A helical surface crowded with glutamate and aspartate poses a chemical problem: its carboxylates are comfortable in water, and a binder that covers them must make up for the water it displaces. The site considered here, on a hemerythrin domain-containing protein from Wohlfahrtiimonas, mixed such acids with hydrophobic and basic side chains. Structures and outcomes alike were computed, so the effects on binding, however believable, remain predictions.

The target sequence: MKRDPRLIEFSREHHSALKLGLLIKNSDDLPLLIKEIKKAKGMLLNHFAEEETDLLSIMNEMNSPNLVAQFESDHKQLRAYLHQSELALDDVKAFGALLTSHSRFEEKELFQAIQAYWAETETGNQ

The starting binder, a nanobody: QVQLQESGGGLVQAGGSLRLSCAASGQTSSLGSMGWFRQAPGKEREFVALIVFLSGLAYYADSVQGRFTISRDNAETTVYLQMNSLKPEDTAVYYCAARLALSRDRSSREYYWGQGTQVTVSS

Computed backbone of the complex, before any changes:
Amino acid sequence: MKRDPRLIEFSREHHSALKLGLLIKNSDDLPLLIKEIKKAKGMLLNHFAEEETDLLSIMNEMNSPNLVAQFESDHKQLRAYLHQSELALDDVKAFGALLTSHSRFEEKELFQAIQAYWAETETGNQ
Amino acid sequence: QVQLQESGGGLVQAGGSLRLSCAASGQTSSLGSMGWFRQAPGKEREFVALIVFLSGLAYYADSVQGRFTISRDNAETTVYLQMNSLKPEDTAVYYCAARLALSRDRSSREYYWGQGTQVTVSS
Repeated sequence: MKRDPRLIEFSREHHSALKLGLLIKNSDDLPLLIKEIKKAKGMLLNHFAEEETDLLSIMNEMNSPNLVAQFESDHKQLRAYLHQSELALDDVKAFGALLTSHSRFEEKELFQAIQAYWAETETGNQ
Repeated sequence: QVQLQESGGGLVQAGGSLRLSCAASGQTSSLGSMGWFRQAPGKEREFVALIVFLSGLAYYADSVQGRFTISRDNAETTVYLQMNSLKPEDTAVYYCAARLALSRDRSSREYYWGQGTQVTVSS
């Protein structure tokens, strides 16, 4: 399914997040992983803030409390990892797994639901 | 259209505190977030802090985390930036910024900007 232009930049950021998640899954080199997480921190936090700015009101219009709950819970946990001053390897692995599952949740469930809602409400006015 | 009015800038000694205010007016019901950016001479404008209206969550640049606090007066569309433990490196023009939430009728994700208020931290 084609990504709606209003969501394309978020999806591009998800591709970057998924690459980081794969690196974390496939490596036990903690210094390397910490370096890569630090490089991504600014983009990830901005990504969360922009999604919260843009998408929460849409999810509320859809009356989708389960989507909101998962979206906010995942963001809260991911922010907590990004703000930790020290991460052990187990923490890094948990972060990478959550980053991956969250990015997939947004692409396969949340964005699909938003696009279906827009298609219905934008064409259903006729 | 949204108009932003900043206030509260000035001169302060290192270690001191300042509180900035930004009042939004006009068509404010569609605002999704408000925040602060800053620009020092010869540098690009950089993010400082943002508050998301629906969640109430605040985001901070690493350089100000733990020293600055953004807050919102829900009764008025006004945000505040409490700046504590100020350093000479915090010297900049501080710009209020506001963003509309995404909608089907609005594709732009650009900020509305205030005129800026000068903060100068002397050593």

Residues are numbered sequentially along each chain, not by an antibody scheme. At the outset, the binder's CDR1 and CDR2 lay against the target helix around E52 and T53, while CDR3 offered arginines to the target's E50, D54 and E122. Each trial mutated the best design so far, called the parent.

Trial 1 made G32F in CDR1, where the glycine had only grazed the target's T53. Predicted affinity fell sharply. No reliable binding mode emerged, perhaps because the ring lacked room or the loop needed glycine's backbone freedom.

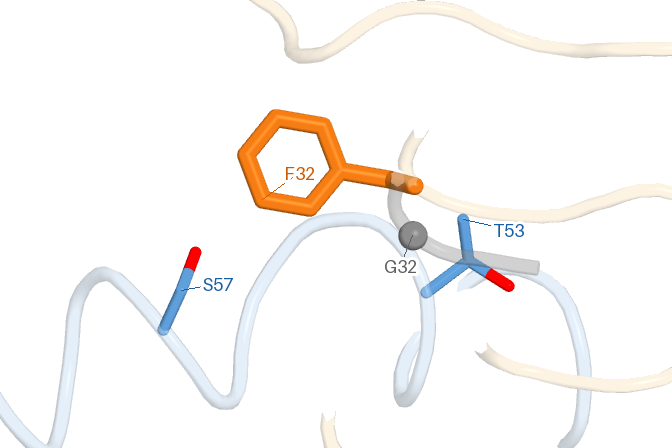
G32F near the target's T53 and S57, with the old side chain gray, the new one orange and target residues blue. Dashes in these pictures mark polar contacts in a single prediction; a bond that most other predictions lack is treated as absent in the text.

Trial 2 combined R99N, L102A and R104M in CDR3. R99 had formed salt bridges with the target's E50 and D54, L102 had held D54 through side-chain contact and a backbone hydrogen bond, and R104 had paired with E122. The predicted loss was large, and the complex could not be placed with confidence. Charge and hydrophobic bulk vanished together, so no single mutation could be blamed.

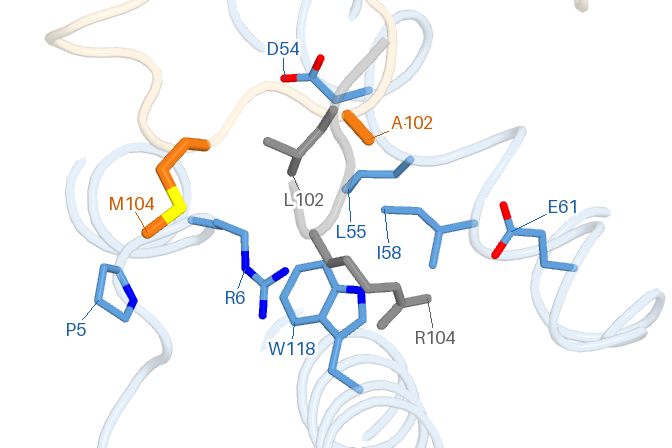
R104M and L102A overlaid on the parent's pose, near the target's R6, D54, I58 and W118.

Trial 3 introduced L54D in CDR2, replacing a leucine that rested on the target's L56 and S57. This was predicted to impair binding severely, leaving no trustworthy pose. A carboxylate was probably a poor partner for a leucine on an already acidic surface.

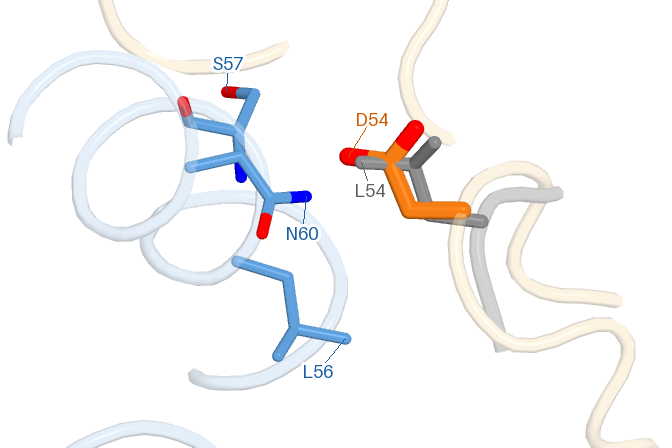
L54D beside the target's L56, S57 and N60.

Trial 4 tested V52I in CDR2, where valine lay against the target's E52. Predicted affinity rose, and the variant became the parent. Isoleucine touched the same glutamate, while the binder's Y59 lost contact with the target's F48 and A49. The extra carbon may have fitted the glutamate's nonpolar stem more closely, although the contacts alone did not explain the gain.

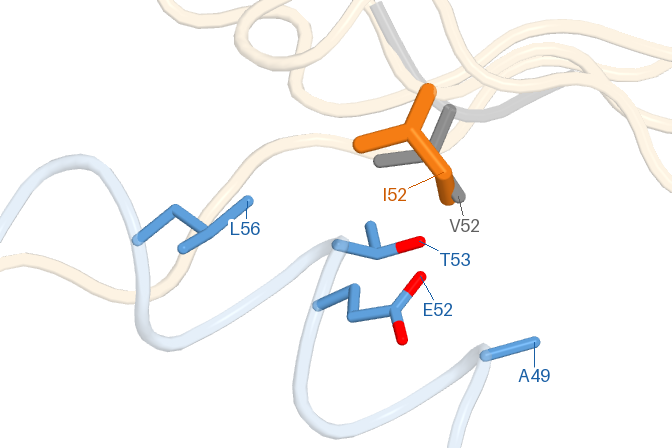
V52I among the target's A49, E52, T53 and L56.

Trial 5 made L102I in CDR3. In this parent, the leucine touched the target's R6 and D54 and shared a backbone hydrogen bond with D54. The modelled interface improved, and I102 was carried forward alongside I52. Isoleucine kept both partners and a hydrogen bond to D54. Nearby, the binder's S107 reached the target's P5 and R109 lay against E9 and E50, while S103 and R104 lost backbone hydrogen bonds to R6. Branching closer to the backbone may have reseated the loop.

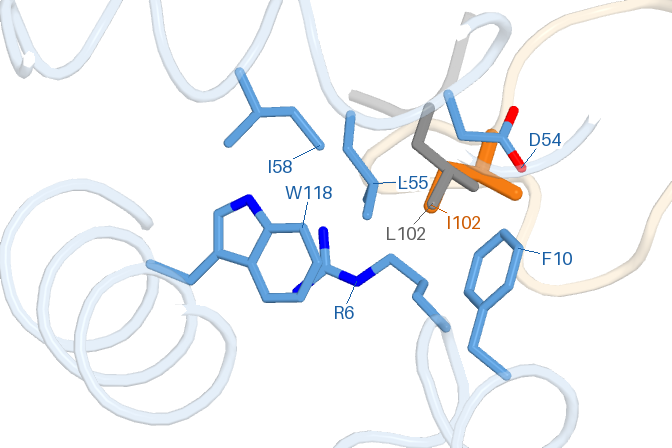
L102I with the target's R6, F10, D54, L55, I58 and W118.

Trial 6 applied S33A to a CDR1 serine that touched and hydrogen-bonded to the target's T53. The variant was inferior by the score. Alanine barely reached T53, and a new salt bridge from the binder's R109 to the target's E9 did not compensate. The missing hydroxyl was the likely cause.

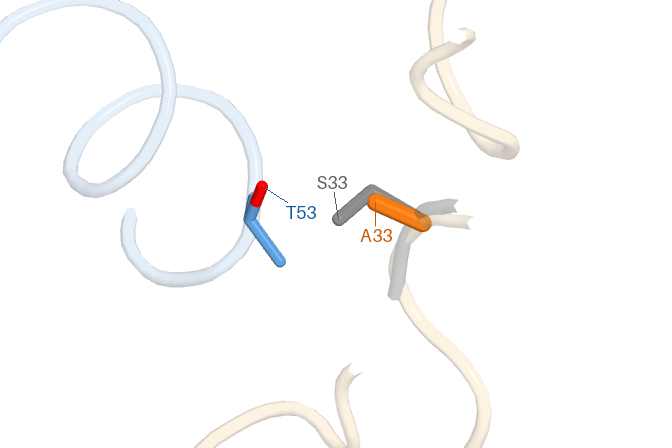
S33A next to the target's T53.

Trial 7 joined S33A to the reversions I52V and I102L, altering the residues facing the target's T53, E52 and R6/D54, respectively. The modelled interface deteriorated greatly. All retained contact, and L102 also reached the target's W118, but the side-chain hydrogen bond to T53 was gone and the binder's Y59 no longer rested on E52. The loss exceeded that of S33A alone, consistent with the isoleucines together contributing to the fit.

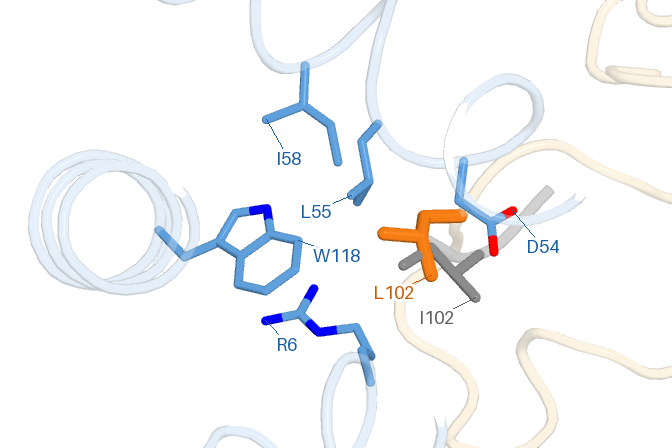
I102L with the target's R6, D54, L55, I58 and W118.

Trial 8 made R99L, replacing the CDR3 arginine that bridged to the target's E50 and D54 and leaned on T53. Predicted affinity fell steeply, and no dependable pose was found. Leucine cannot pair with carboxylates, and the rest of this particular sequence apparently could not make up the difference.

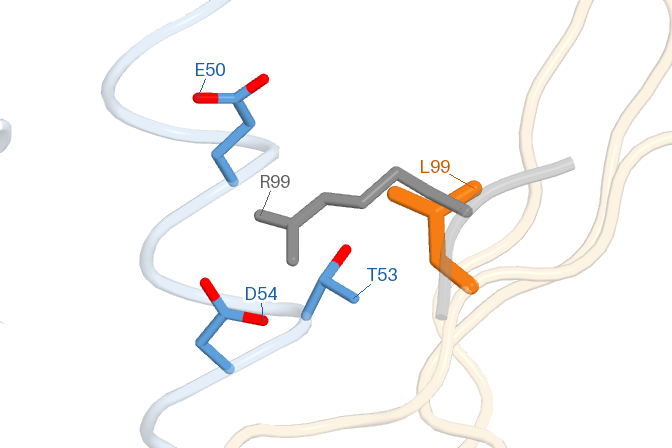
R99L facing the target's E50, T53 and D54.

Trial 9 combined G32V, I52P and S55T. The binder's G32 and S55 had just brushed the target's T53 and L56, respectively, and I52 had lain on E52. A large predicted loss followed. V32 now pressed on T53, but P52 only skimmed A49 and T53, and T55 held no lasting contact. The binder's S33 also lost its hold on T53, and L54 left the target's S57. Proline and the added bulk may have distorted the loops, though their shares could not be separated.

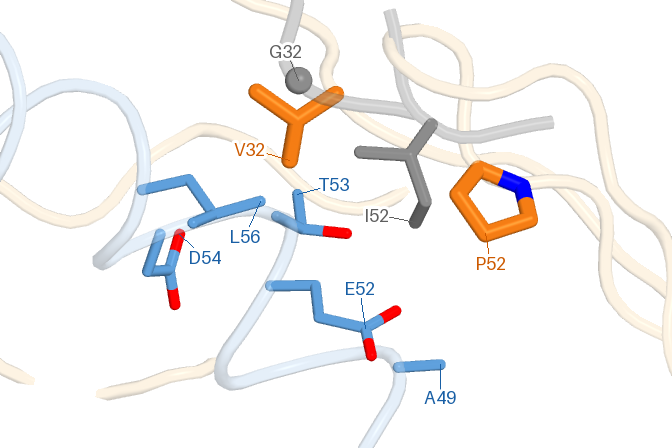
I52P and G32V near the target's A49, E52, T53, D54 and L56.

Trial 10 brought together S33D, L54M and R109M. S33 had hydrogen-bonded to the target's T53, L54 had covered L56 and S57, and R109 in CDR3 had touched E9 and F10 while bridging to E13 and E50. The set was predicted to impair binding heavily, and no convincing complex formed. Adding an acid while removing a base plausibly worked against this negative surface.

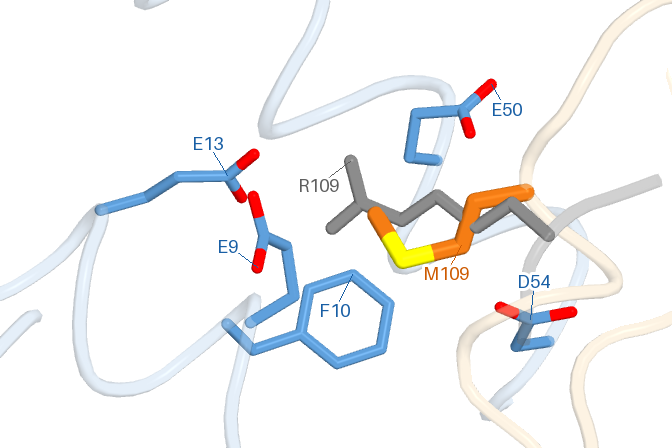
R109M overlaid on the parent's pose, near the target's E9, F10, E13, E50 and D54.

Trial 11 tested S33T, I102Y and S107L, at positions that contacted the target's T53, R6/D54 and P5/R6, respectively. The variant was far inferior by the score, and its placement was uncertain. Every replacement was larger than the original, so crowding was a reasonable guess, but its location remained unknown.

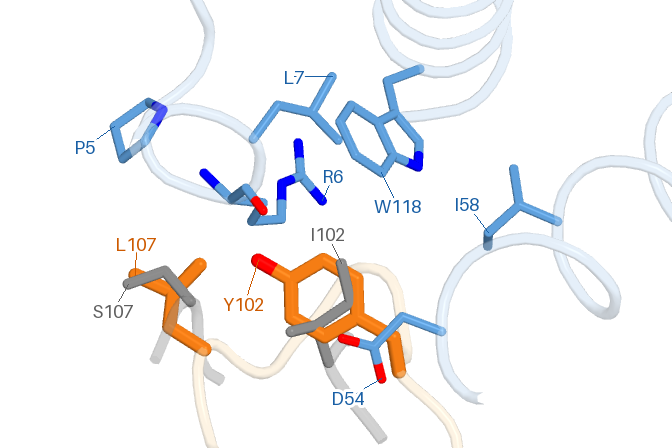
I102Y and S107L near the target's P5, R6, D54, I58 and W118.

Trial 12 made R109K, exchanging the arginine that touched the target's E9 and F10 and paired with E13 and E50. Predicted affinity was essentially unchanged, and the parent was retained. Lysine kept only the salt bridge to E50, while the binder's S103 regained a backbone hydrogen bond to the target's R6. A positive charge near E50 may have mattered more than arginine's wider reach.

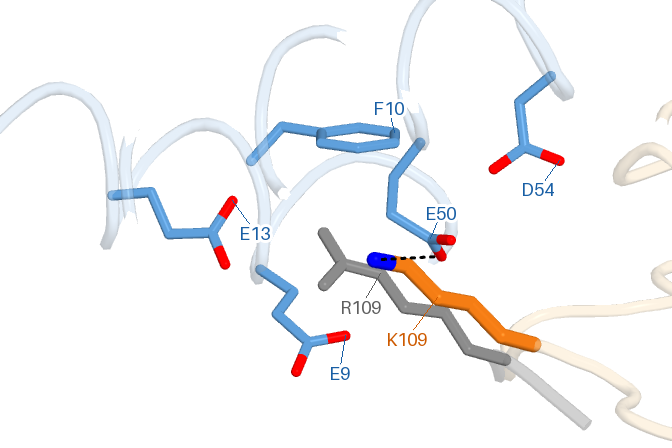
R109K with the target's E9, F10, E13, E50 and D54.

Trial 13 combined R99N, S103E and S107Y in CDR3. R99 had paired with the target's E50 and D54, S103 had grazed R6, and S107 had rested on P5 and R6. Predicted affinity dropped a long way, with no credible binding mode. A more negative loop or the bulky tyrosine could have been responsible.

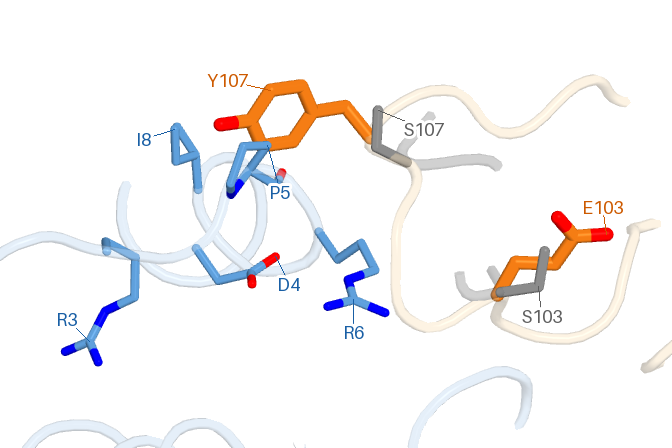
S107Y and S103E overlaid on the parent's pose, near the target's R3, D4, P5, R6 and I8.

Trial 14 introduced I52E where the binder's isoleucine lay against the target's E52. The predicted loss was severe, and the model settled on no reliable arrangement. Two facing glutamates would be expected to repel each other and to resist burial.

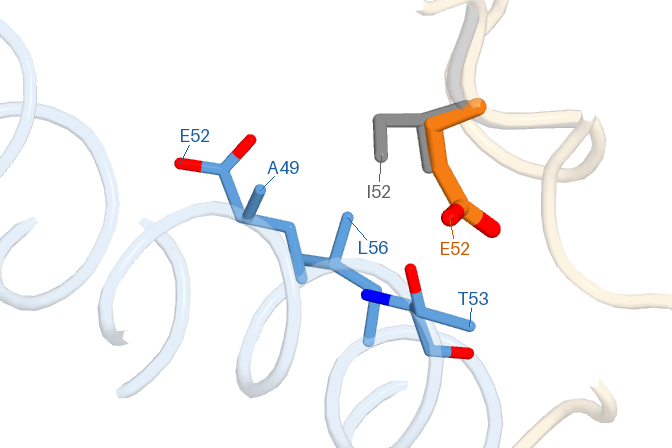
I52E overlaid on the parent's pose, near the target's A49, E52, T53 and L56.

Trial 15 made S103W at the CDR3 serine that only lightly touched the target's R6. The modelled interface deteriorated badly. Tryptophan lay against the target's I58 and W118, hydrogen-bonded to S57 and bound R6 through its backbone. However, the binder's R104 lost its packing against E122, and S107 left P5 and R6. The ring probably won its contacts by displacing the rest of the loop.

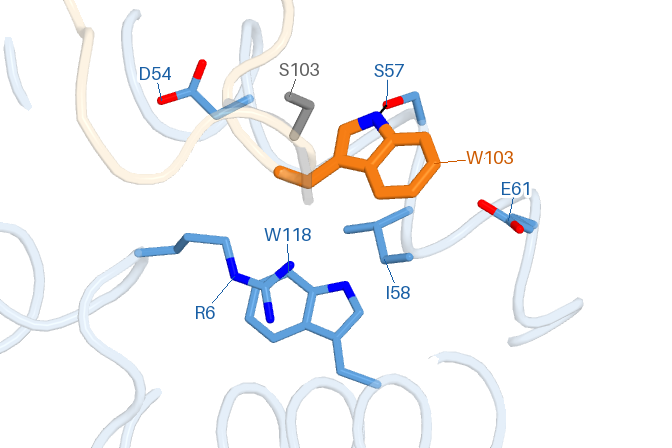
S103W among the target's R6, D54, S57, I58, E61 and W118.

Trial 16 combined L57T and A58T in CDR2 with R99L. The first two positions had no stable target contact, whereas R99 paired with the target's E50 and D54 and touched T53. The result was a predicted gain, and the variant became the parent. L99 kept only the contact with T53, T57 grazed the target's E52 and R79, and T58 made no steady contact. The neighbouring Y59 gained the target's L45, F48 and A49, although the binder's D62, S107 and R109 lost contacts with H83, P5 and E9, respectively. Since R99L alone had fared so poorly in the same parent, the threonines, singly or together, evidently offset it, perhaps by seating Y59 on the hydrophobic patch.

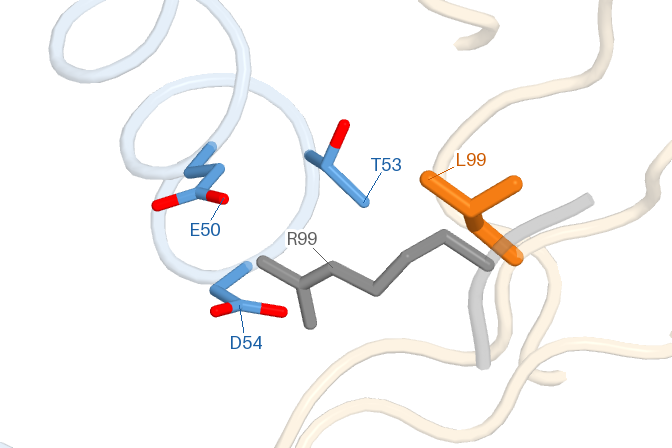
R99L beside the target's E50, T53 and D54.

This variant was the best overall, carrying V52I, L57T, A58T, R99L and L102I. Its interface was modelled with confidence, and it was far superior to the start by the score.

The final sequence: QVQLQESGGGLVQAGGSLRLSCAASGQTSSLGSMGWFRQAPGKEREFVALIIFLSGTTYYADSVQGRFTISRDNAETTVYLQMNSLKPEDTAVYYCAALLAISRDRSSREYYWGQGTQVTVSS

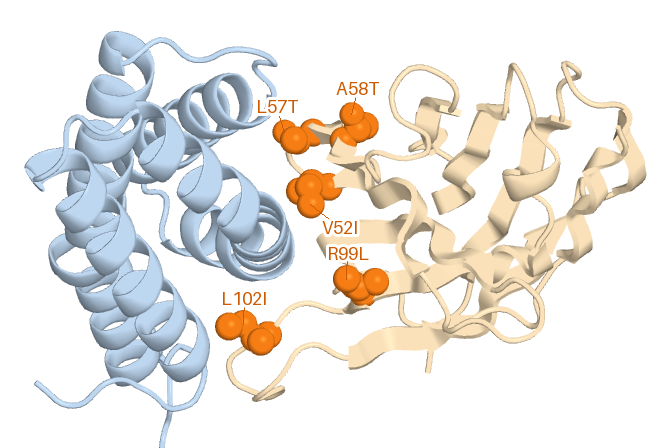
The final complex, with the target pale blue, the binder pale orange and the side chains that differ from the start as orange spheres.

For this target, the predictions favored a close hydrophobic fit supported by well-placed polar groups. The binder did best with serine at 33 to hydrogen-bond to the target's T53, isoleucine at 52 against E52, leucine at 54 over L56 and S57, and isoleucine at 102 against D54, I58 and W118. Its Y59 spanned the target's L45, F48 and A49 and hydrogen-bonded to E52 and R79, while framework D62 paired with K41, though neither binder position was varied. Arginine or lysine served at 109, facing the target's E50. Leucine at 99 was favored over arginine only in the design that also had threonines at 57 and 58. The predictions argued against acids at binder positions 52 and 54, large rings at 32 and 103, and removing the hydroxyl at 33.